Substitutions in a nanobody against a PBS lyase HEAT domain protein

Target, a PBS lyase HEAT domain repeat-containing protein from Desulfovibrionaceae: MARFRELKAGLVQALTSDDWSKQVESLAGERPGDLIGPLFQMLLHRDDLVRWRAVEAFGLIVSSLARRDMEAARVVMRQMMWRLNEESGNIGWGVAEAMGAILAGHEGLAREYHSILVSYVREAGGDICHGNYLDNAALRRGVLWGLGRLAQTRPELARKALPDLLLVLDPARGVEGKTAAEAVECHDAVARGLACWVLGLLAEFGGSLGPDVRNAVTAQMEDQTGLELFQDGRLIRTTVGDLSREALKRLA

Starting nanobody: EVQLVESGGGLVQAGDSLRLSCTASGRTSSIKGTAWFRQAPGKEREFVSVIIPKIRFTDYADSVRGRFSISADSAKNTVYLQMNSLKPEDTAVYYCAVNEKVRMPYIRKPEGYDHWGQGTQVTVSS

Predicted complex (target, then binder):
């Protein structure tokens, strides 16, 4: 109780500072396992920047944990998977993003869990109904962000999602035979913007993706749908079209 | 143009520590990642460590992991390599290198880097 409260206060102080990532790295160097509980609470913080910094802090802290005790890090991964499979969806916010940050920070965990991360956005055929595909659009957006984060450091693993990213950009696919609500979930403009962003990162950090990817991204250039994107330690306001154009620069 | 100057090398005994510095000048805003390589007599240049601050990425060769630490001070355009628990096998000329575009498949390879320093000698005696 006093120790948990003390650790949480230290973590909040670190996440609100100008040099937050260095302070988080310092905390992770001592007893990273003790920070996991407080970190999950920071995903529920009222300040959006603190929540996103907590997502990145999971990457730093769980990587440190894995270097000392790989099984303890696997327990954290299983907790995240459990939260994403919870039908209420309320405890899953920030979790897919944190998984992506963890995999971006640690090669062993990335190799073990990247297929699971991809499976959360992998559709089956023309209809939606398959094992791990997340029904909640907001959680799927988190997976796309996590794949982008993974693409920055392990593009060969994030590339496994390439077919799925292209399907996100194809709004005609997967809608026939569905209710209006199911059709709306298949047509997520914010997800298309995030898919463009991920494809751009795959090209930037991993190399050329080819003309079919460029064509799919180009089709999004005029979409004015707005979104917020956490990138380079900051929340930026942008549009699907802006992300498409930025991705095209990276694909060139 | 980007120019790199290494400093901090020297002669030390096994078990000692040294801190190398790589200071960049010129068009430093184009730098994305900074790595250290080393070359011992009669051997090929080998990867030591890399830092890419924008994406909070660091990596180390297995032979130095846990003993060496890489860090950056963006205000000074300087990257540091803290080398602890030095061994005679660490004796080499240490080079810093930078890239202006990060390609992760090449991050541990000399081909992944655009500009190189002249090197600083580190000698670790028994």
């Amino acid at each position: 109780m006093a120790r948990f409260r003390e650790l949480k206060a230290g973590l909040v102080q670190a996440l609100t500072s100008d040099d937050w990532s260095k302070q988080v790295e310092s905390l992770a160097g001592e007893r990273p396992g003790d920070l996991i509980g407080p970190l999950f609470q920071m995903l529920l913080h009222r300040d959006d920047l603190v929540r996103w910094r907590a997502v990145e802090a999971f990457g730093l802290i769980v990587s440190s944990l894995a270097r000392r005790d790989m099984e303890a890090a696997r327990v954290v991964m299983r907790q995240m998977m459990w939260r994403l499979n919870e039908e209420s969806g309320n405890i899953g916010w920030g979790v897919a993003e944190a998984m992506g940050a963890i995999l971006a920070g640690h090669e062993g965990l990335a190799r073990e869990y990247h297929s699971i991360l991809v499976s959360y956005v992998r559709e089956a055929g023309g209809d939606i109904c398959h094992g791990n595909y997340l029904d909640n659009a907001a959680l799927r957006r988190g997976v796309l962000w996590g794949l982008g984060r993974l693409a920055q450091t392990r593009p060969e693993l994030a590339r496994k999602a390439l077919p799925d990213l292209l399907l996100v950009l194809d709004p005609a696919r997967g809608v026939e035979g569905k209710t209006a609500a199911e059709a709306v979930e298949c047509h997520d403009a914010v997800a298309r913007g995030l898919a463009c962003w991920v494809l751009g990162l795959l090209a930037e950090f991993g190399g050329s993706l080819g003309p079919d990817v460029r064509n799919a991204v180009t089709a999004q250039m005029e979409d004015q749908t707005g979104l917020e994107l956490f990138q380079d330690g900051r929340l930026i306001r942008t549009t699907v079209g802006d992300l498409s154009r930025e991705a095209l620069k990276r694909l060139a | 143009e980007v120019q790199l100057v290494e400093s901090g090398g020297g002669l030390v005994q096994a078990g000692d520590s040294l801190r190398l510095s790589c200071t960049a000048s010129g068009r430093t805003s184009s730098i994305k990642g900074t790595a250290w390589f080393r070359q011992a007599p009669g051997k090929e240049r080998e990867f030591v460590s890399v830092i890419i601050p924008k994406i909070r990425f660091t990596d180390y060769a297995d032979s130095v992991r846990g003993r060496f630490s890489i860090s950056a001070d963006s205000a000074k355009n300087t990257v540091y390599l803290q080398m602890n628990s030095l061994k005679p096998e660490d004796t080499a000329v240490y080079y810093c290198a930078v890239n202006e575009k990060v390609r992760m498949p090449y991050i541990r390879k000399p081909e992944g880097y655009d500009h190189w320093g002249q090197g600083t000698q580190v000698t670790v005696s028994s």

The site is largely helical, and numbering runs sequentially along each chain. The binder's CDR2 loop meets target W20, E56, R149, Q152, T153, F205 and D232, while CDR3 lies against target T153, P155 and F205. All structures and binding changes are computed predictions, not measurements. Each step modifies the baseline, the best design so far.

The first step, I55Y in CDR2, is predicted to weaken binding sharply. The isoleucine rests against target Q152 and F205 and hydrogen-bonds to R149 through its backbone. The variant cannot be placed reliably, suggesting that a long aromatic side chain fits this spot poorly.

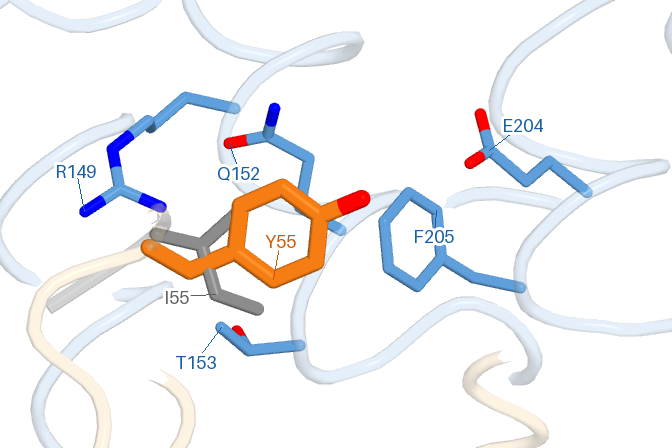
I55Y overlaid on the earlier pose near target R149, Q152 and F205, with the old side chain gray, the new one orange and target residues blue. Each close-up shows one of several predicted models, with close polar atoms joined by dashes; the discussion ignores those that don't recur across predictions.

With R56A+M104G, the modelled interaction gets much weaker. Binder R56, in CDR2, lies against target W20 and forms a salt bridge with E56. Binder M104, in CDR3, covers target T153, P155 and F205 and shares a backbone hydrogen bond with F205. No dependable pose remains, and either truncation could be responsible.

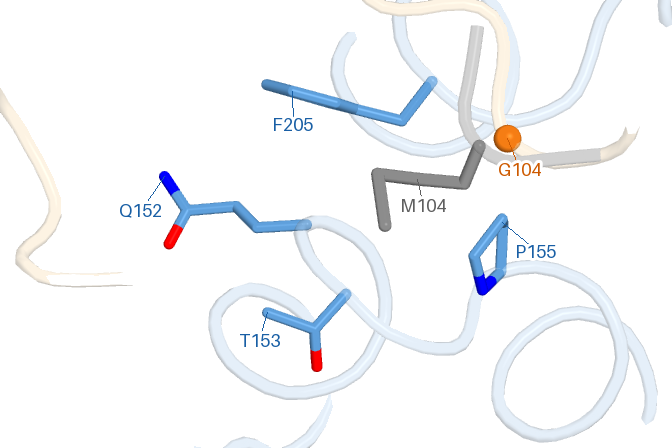
M104G overlaid on the earlier pose, with target T153, P155 and F205.

V102W+P105N, both in CDR3, is predicted to bind far worse. Binder V102 sits against target F205, and P105 only grazes F205 and G206. The variant's placement is uncertain; tryptophan may crowd the contact, or losing proline may loosen the loop.

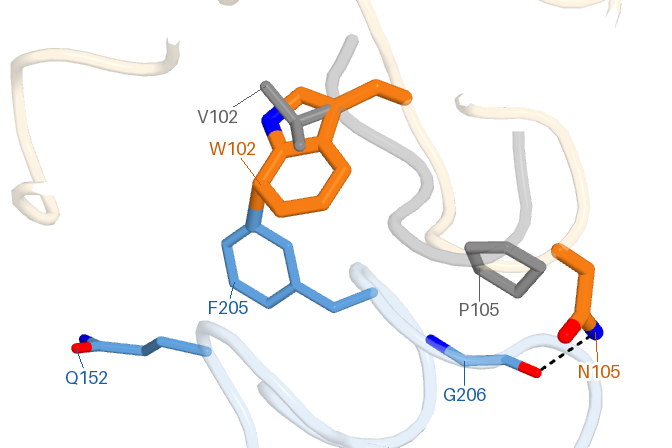
V102W+P105N beside target Q152, F205 and G206.

R56T+V102F is predicted to destabilize the complex severely. Threonine cannot keep the salt bridge to target E56, and phenylalanine adds bulk beside target F205. Without a trustworthy pose, the two effects cannot be separated.

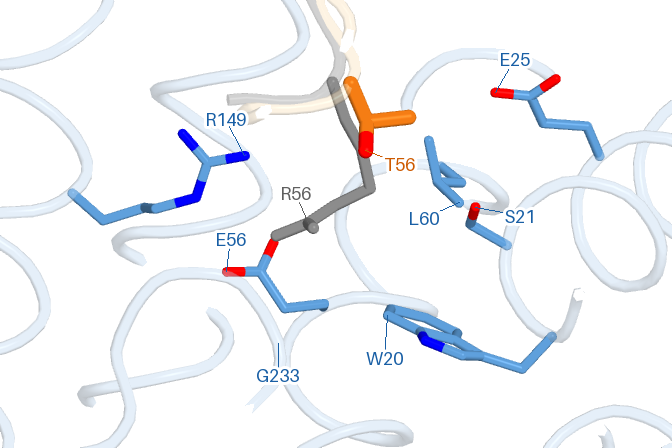
R56T overlaid on the earlier pose, with target W20, E56, L60 and R149.

K54Y+Y106E is predicted to strengthen binding and becomes the baseline. In CDR2, K54 gives up a salt bridge with target D232, and the tyrosine lies against target F205 instead, an aromatic pairing that may bury more nonpolar surface. CDR3 position 106 has no lasting target contact with either residue. Binder P105 also settles onto target G206.

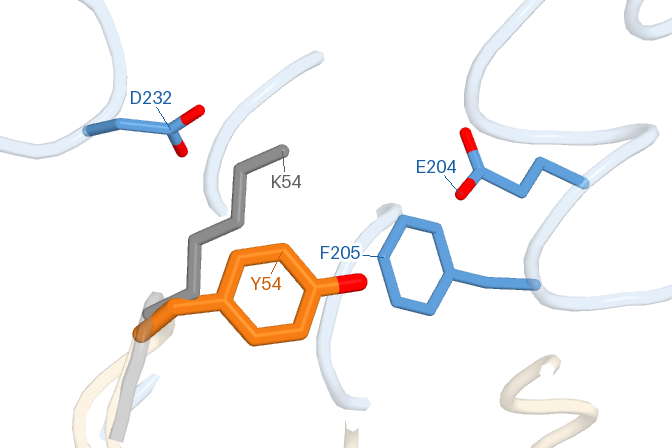
K54Y with target E204, F205 and D232.

The modelled interaction gets stronger with R56L+K101R, and both substitutions are kept. In the preceding baseline, binder R56 touches target W20 and L60 and no longer shows its original salt bridge. Leucine contacts target W20 and E56, plausibly suiting the tryptophan while removing a positive charge near target R149. In CDR3, K101 brushes target E204, whereas arginine lightly reaches A203, E204 and R250. Framework residue A72 also gains a backbone hydrogen bond to target K22. Either substitution may account for the gain.

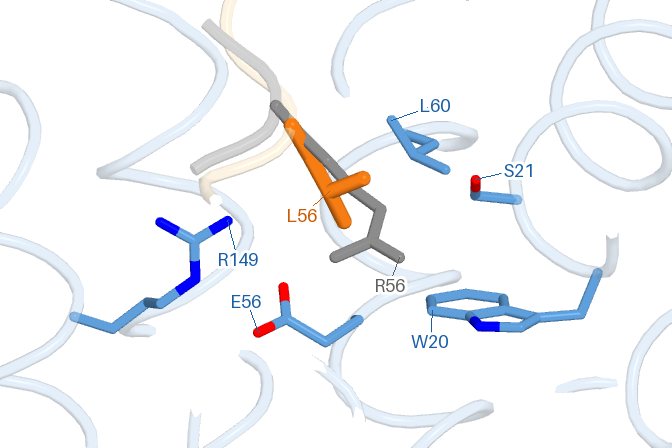
R56L with target W20, E56, L60 and R149.

F57M+P105F is predicted to weaken binding greatly. It replaces the CDR2 ring lying on target T153 with a flexible chain, and the compact proline on target G206 with a large ring. No reliable pose emerges to show which matters more.

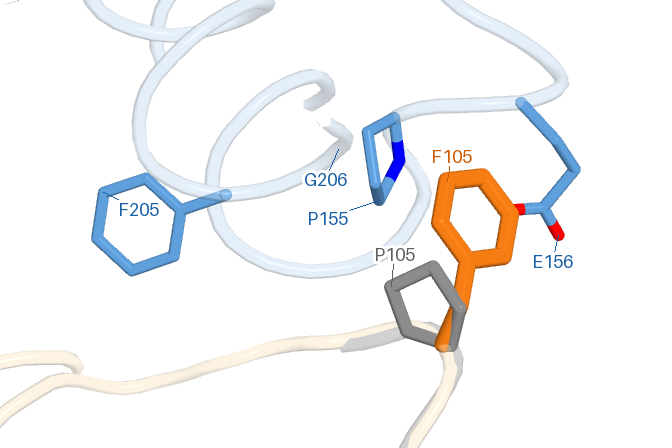
P105F overlaid on the earlier pose, with target P155, F205 and G206.

L56Y+V102I is predicted to bind much worse. Both side chains grow, one at the contact with target W20 and E56 and the other against target F205. Crowding is possible at either place, but the variant's position is too uncertain to tell.

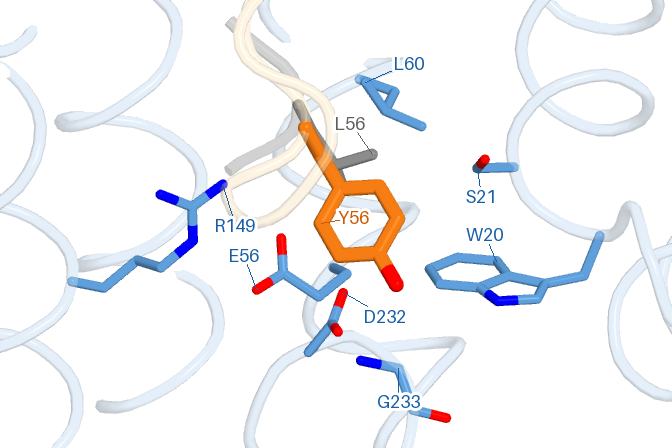
L56Y with target W20, S21, E56 and L60.

For L56F+F57L, the modelled interaction gets far weaker. Phenylalanine at binder position 56 keeps target W20 and E56 and adds S21, while binder R101 gains a hydrogen bond to the backbone of target A203. Leucine at 57, however, only skims target T153. That thinner packing may outweigh the added contacts.

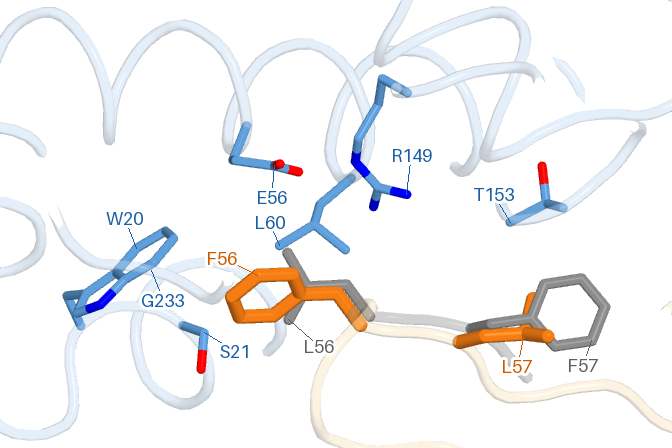
L56F+F57L with target W20, S21, E56 and T153.

L56F+R101K is predicted to destabilize the complex markedly. The phenylalanine again contacts target W20, S21 and E56. Lysine loses the arginine's light contacts with target A203, E204 and R250, and the hydrogen bond between binder A72 and target K22 disappears. Two large losses now share L56F, which casts suspicion on the ring, although neither step isolates it.

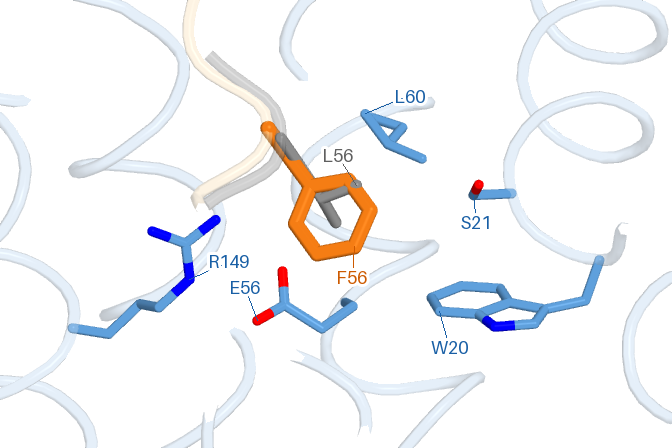
L56F with target W20, S21, E56 and L60.

Binding is predicted to weaken steeply with F57S+M104Y. Serine removes the ring from target T153, and a rigid tyrosine replaces the pliable methionine spanning target T153, P155 and F205. The variant finds no convincing pose, perhaps because both substitutions disturb the same patch.

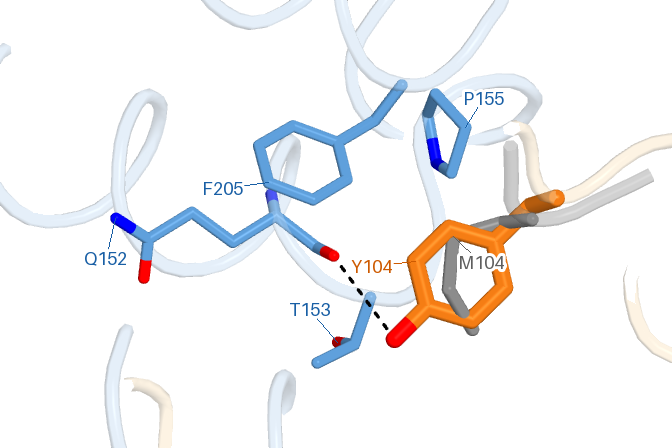
M104Y with target Q152, T153, P155 and F205.

V102W alone is predicted to bind far worse. The valine's contact with target F205 gives way to an uncertain pose. Tryptophan is therefore enough to cause a large loss without P105N, probably because it is too bulky here.

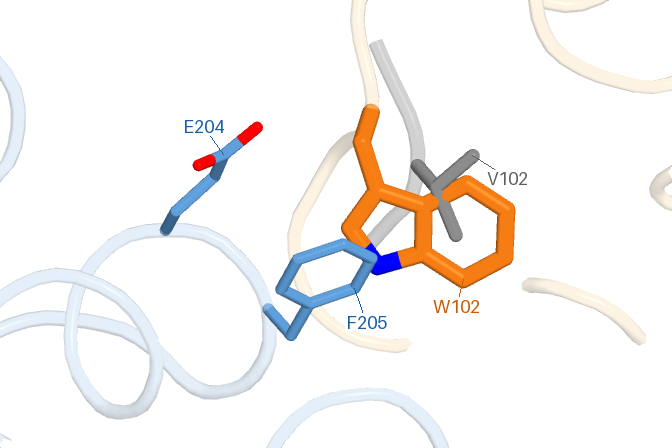
V102W overlaid on the earlier pose, with target E204 and F205.

With V102N, the modelled interaction gets much weaker. Asparagine is close to valine in size but offers a polar amide to the ring of target F205, and no dependable pose results. Together with V102W, this suggests that the position needs both compactness and nonpolar character.

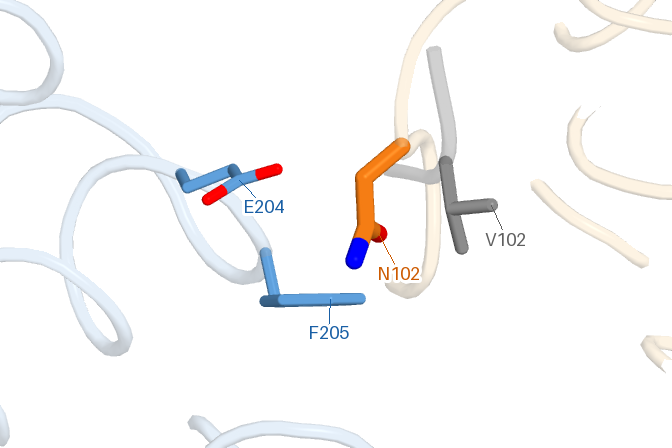
V102N overlaid on the earlier pose, with target E204 and F205.

R103L, in CDR3, is predicted to stabilize the complex and is carried forward. The arginine makes only glancing contact with target E204 and F205, whereas leucine rests on target G206. Glycine leaves its backbone exposed, and a shorter nonpolar side chain may cover it better.

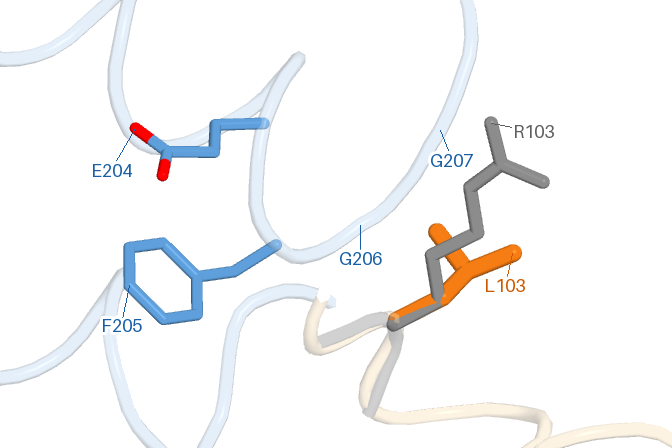
R103L with target E204, F205, G206 and G207.

The reversion Y54K is predicted to weaken binding, so tyrosine stays. Lysine restores the salt bridge with target D232 but gives up target F205, and binder L103 loses its contact with G206. This single substitution shows that tyrosine is favored in this background, possibly because it also helps seat CDR3.

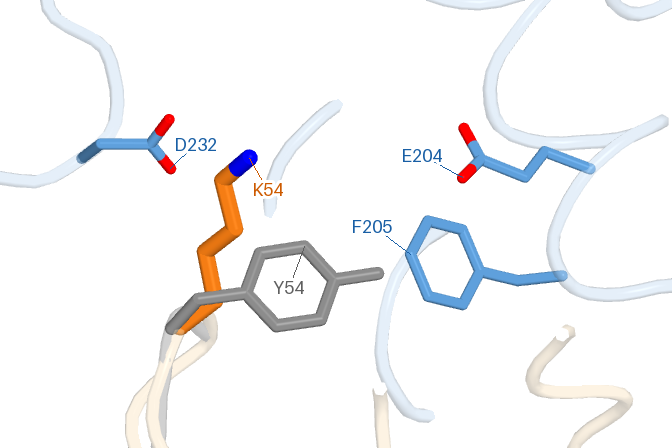
Y54K with target E204, F205 and D232.

L56P+L103P is predicted to bind much worse. The leucines contact target W20, E56 and L60 from CDR2 and target G206 from CDR3. The variant adopts a different pose, with P56 grazing target S115 and P103 against target N85. Proline restricts the backbone and removes an amide hydrogen, so either loop may be distorted.

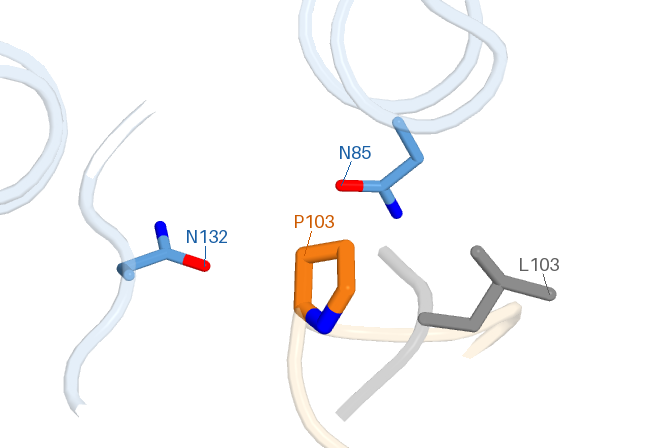
L103P with target N85 and N132, the old binder overlaid on the new pose.

The best design carries K54Y+R56L+K101R+R103L+Y106E. It is predicted to bind far better than the starting nanobody, with a confidently modelled interface.

Final nanobody: EVQLVESGGGLVQAGDSLRLSCTASGRTSSIKGTAWFRQAPGKEREFVSVIIPYILFTDYADSVRGRFSISADSAKNTVYLQMNSLKPEDTAVYYCAVNERVLMPEIRKPEGYDHWGQGTQVTVSS

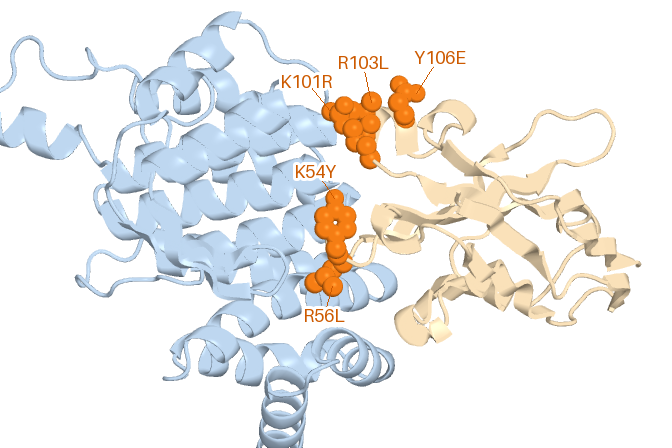
The final complex, with the target pale blue, the binder pale orange and side chains that differ from the start as orange spheres.

The predictions favor a nonpolar cluster around target F205, formed by binder Y54, I55, V102 and M104. Single substitutions support tyrosine over lysine at 54, isoleucine over tyrosine at 55, a compact nonpolar residue at 102, and leucine over arginine at 103, where it joins P105 on target G206. Binder I55 and M104 also anchor the loops through backbone hydrogen bonds to target R149 and F205.

Evidence elsewhere comes from paired substitutions and is less certain. It favors leucine at binder position 56 against target W20, E56 and L60, phenylalanine at 57 on target T153, a flexible methionine at 104 and proline at 105. Arginine at 101 hydrogen-bonds to the backbone of target A203 and E204 in the final model, while E106 has no demonstrated role. The predictions argue against large rings at 55 and 102, a polar amide at 102, and trading the F205 contact at 54 for a salt bridge. More tentatively, they disfavor rings at 56, truncation of 57 or 104, and new prolines at 56 or 103.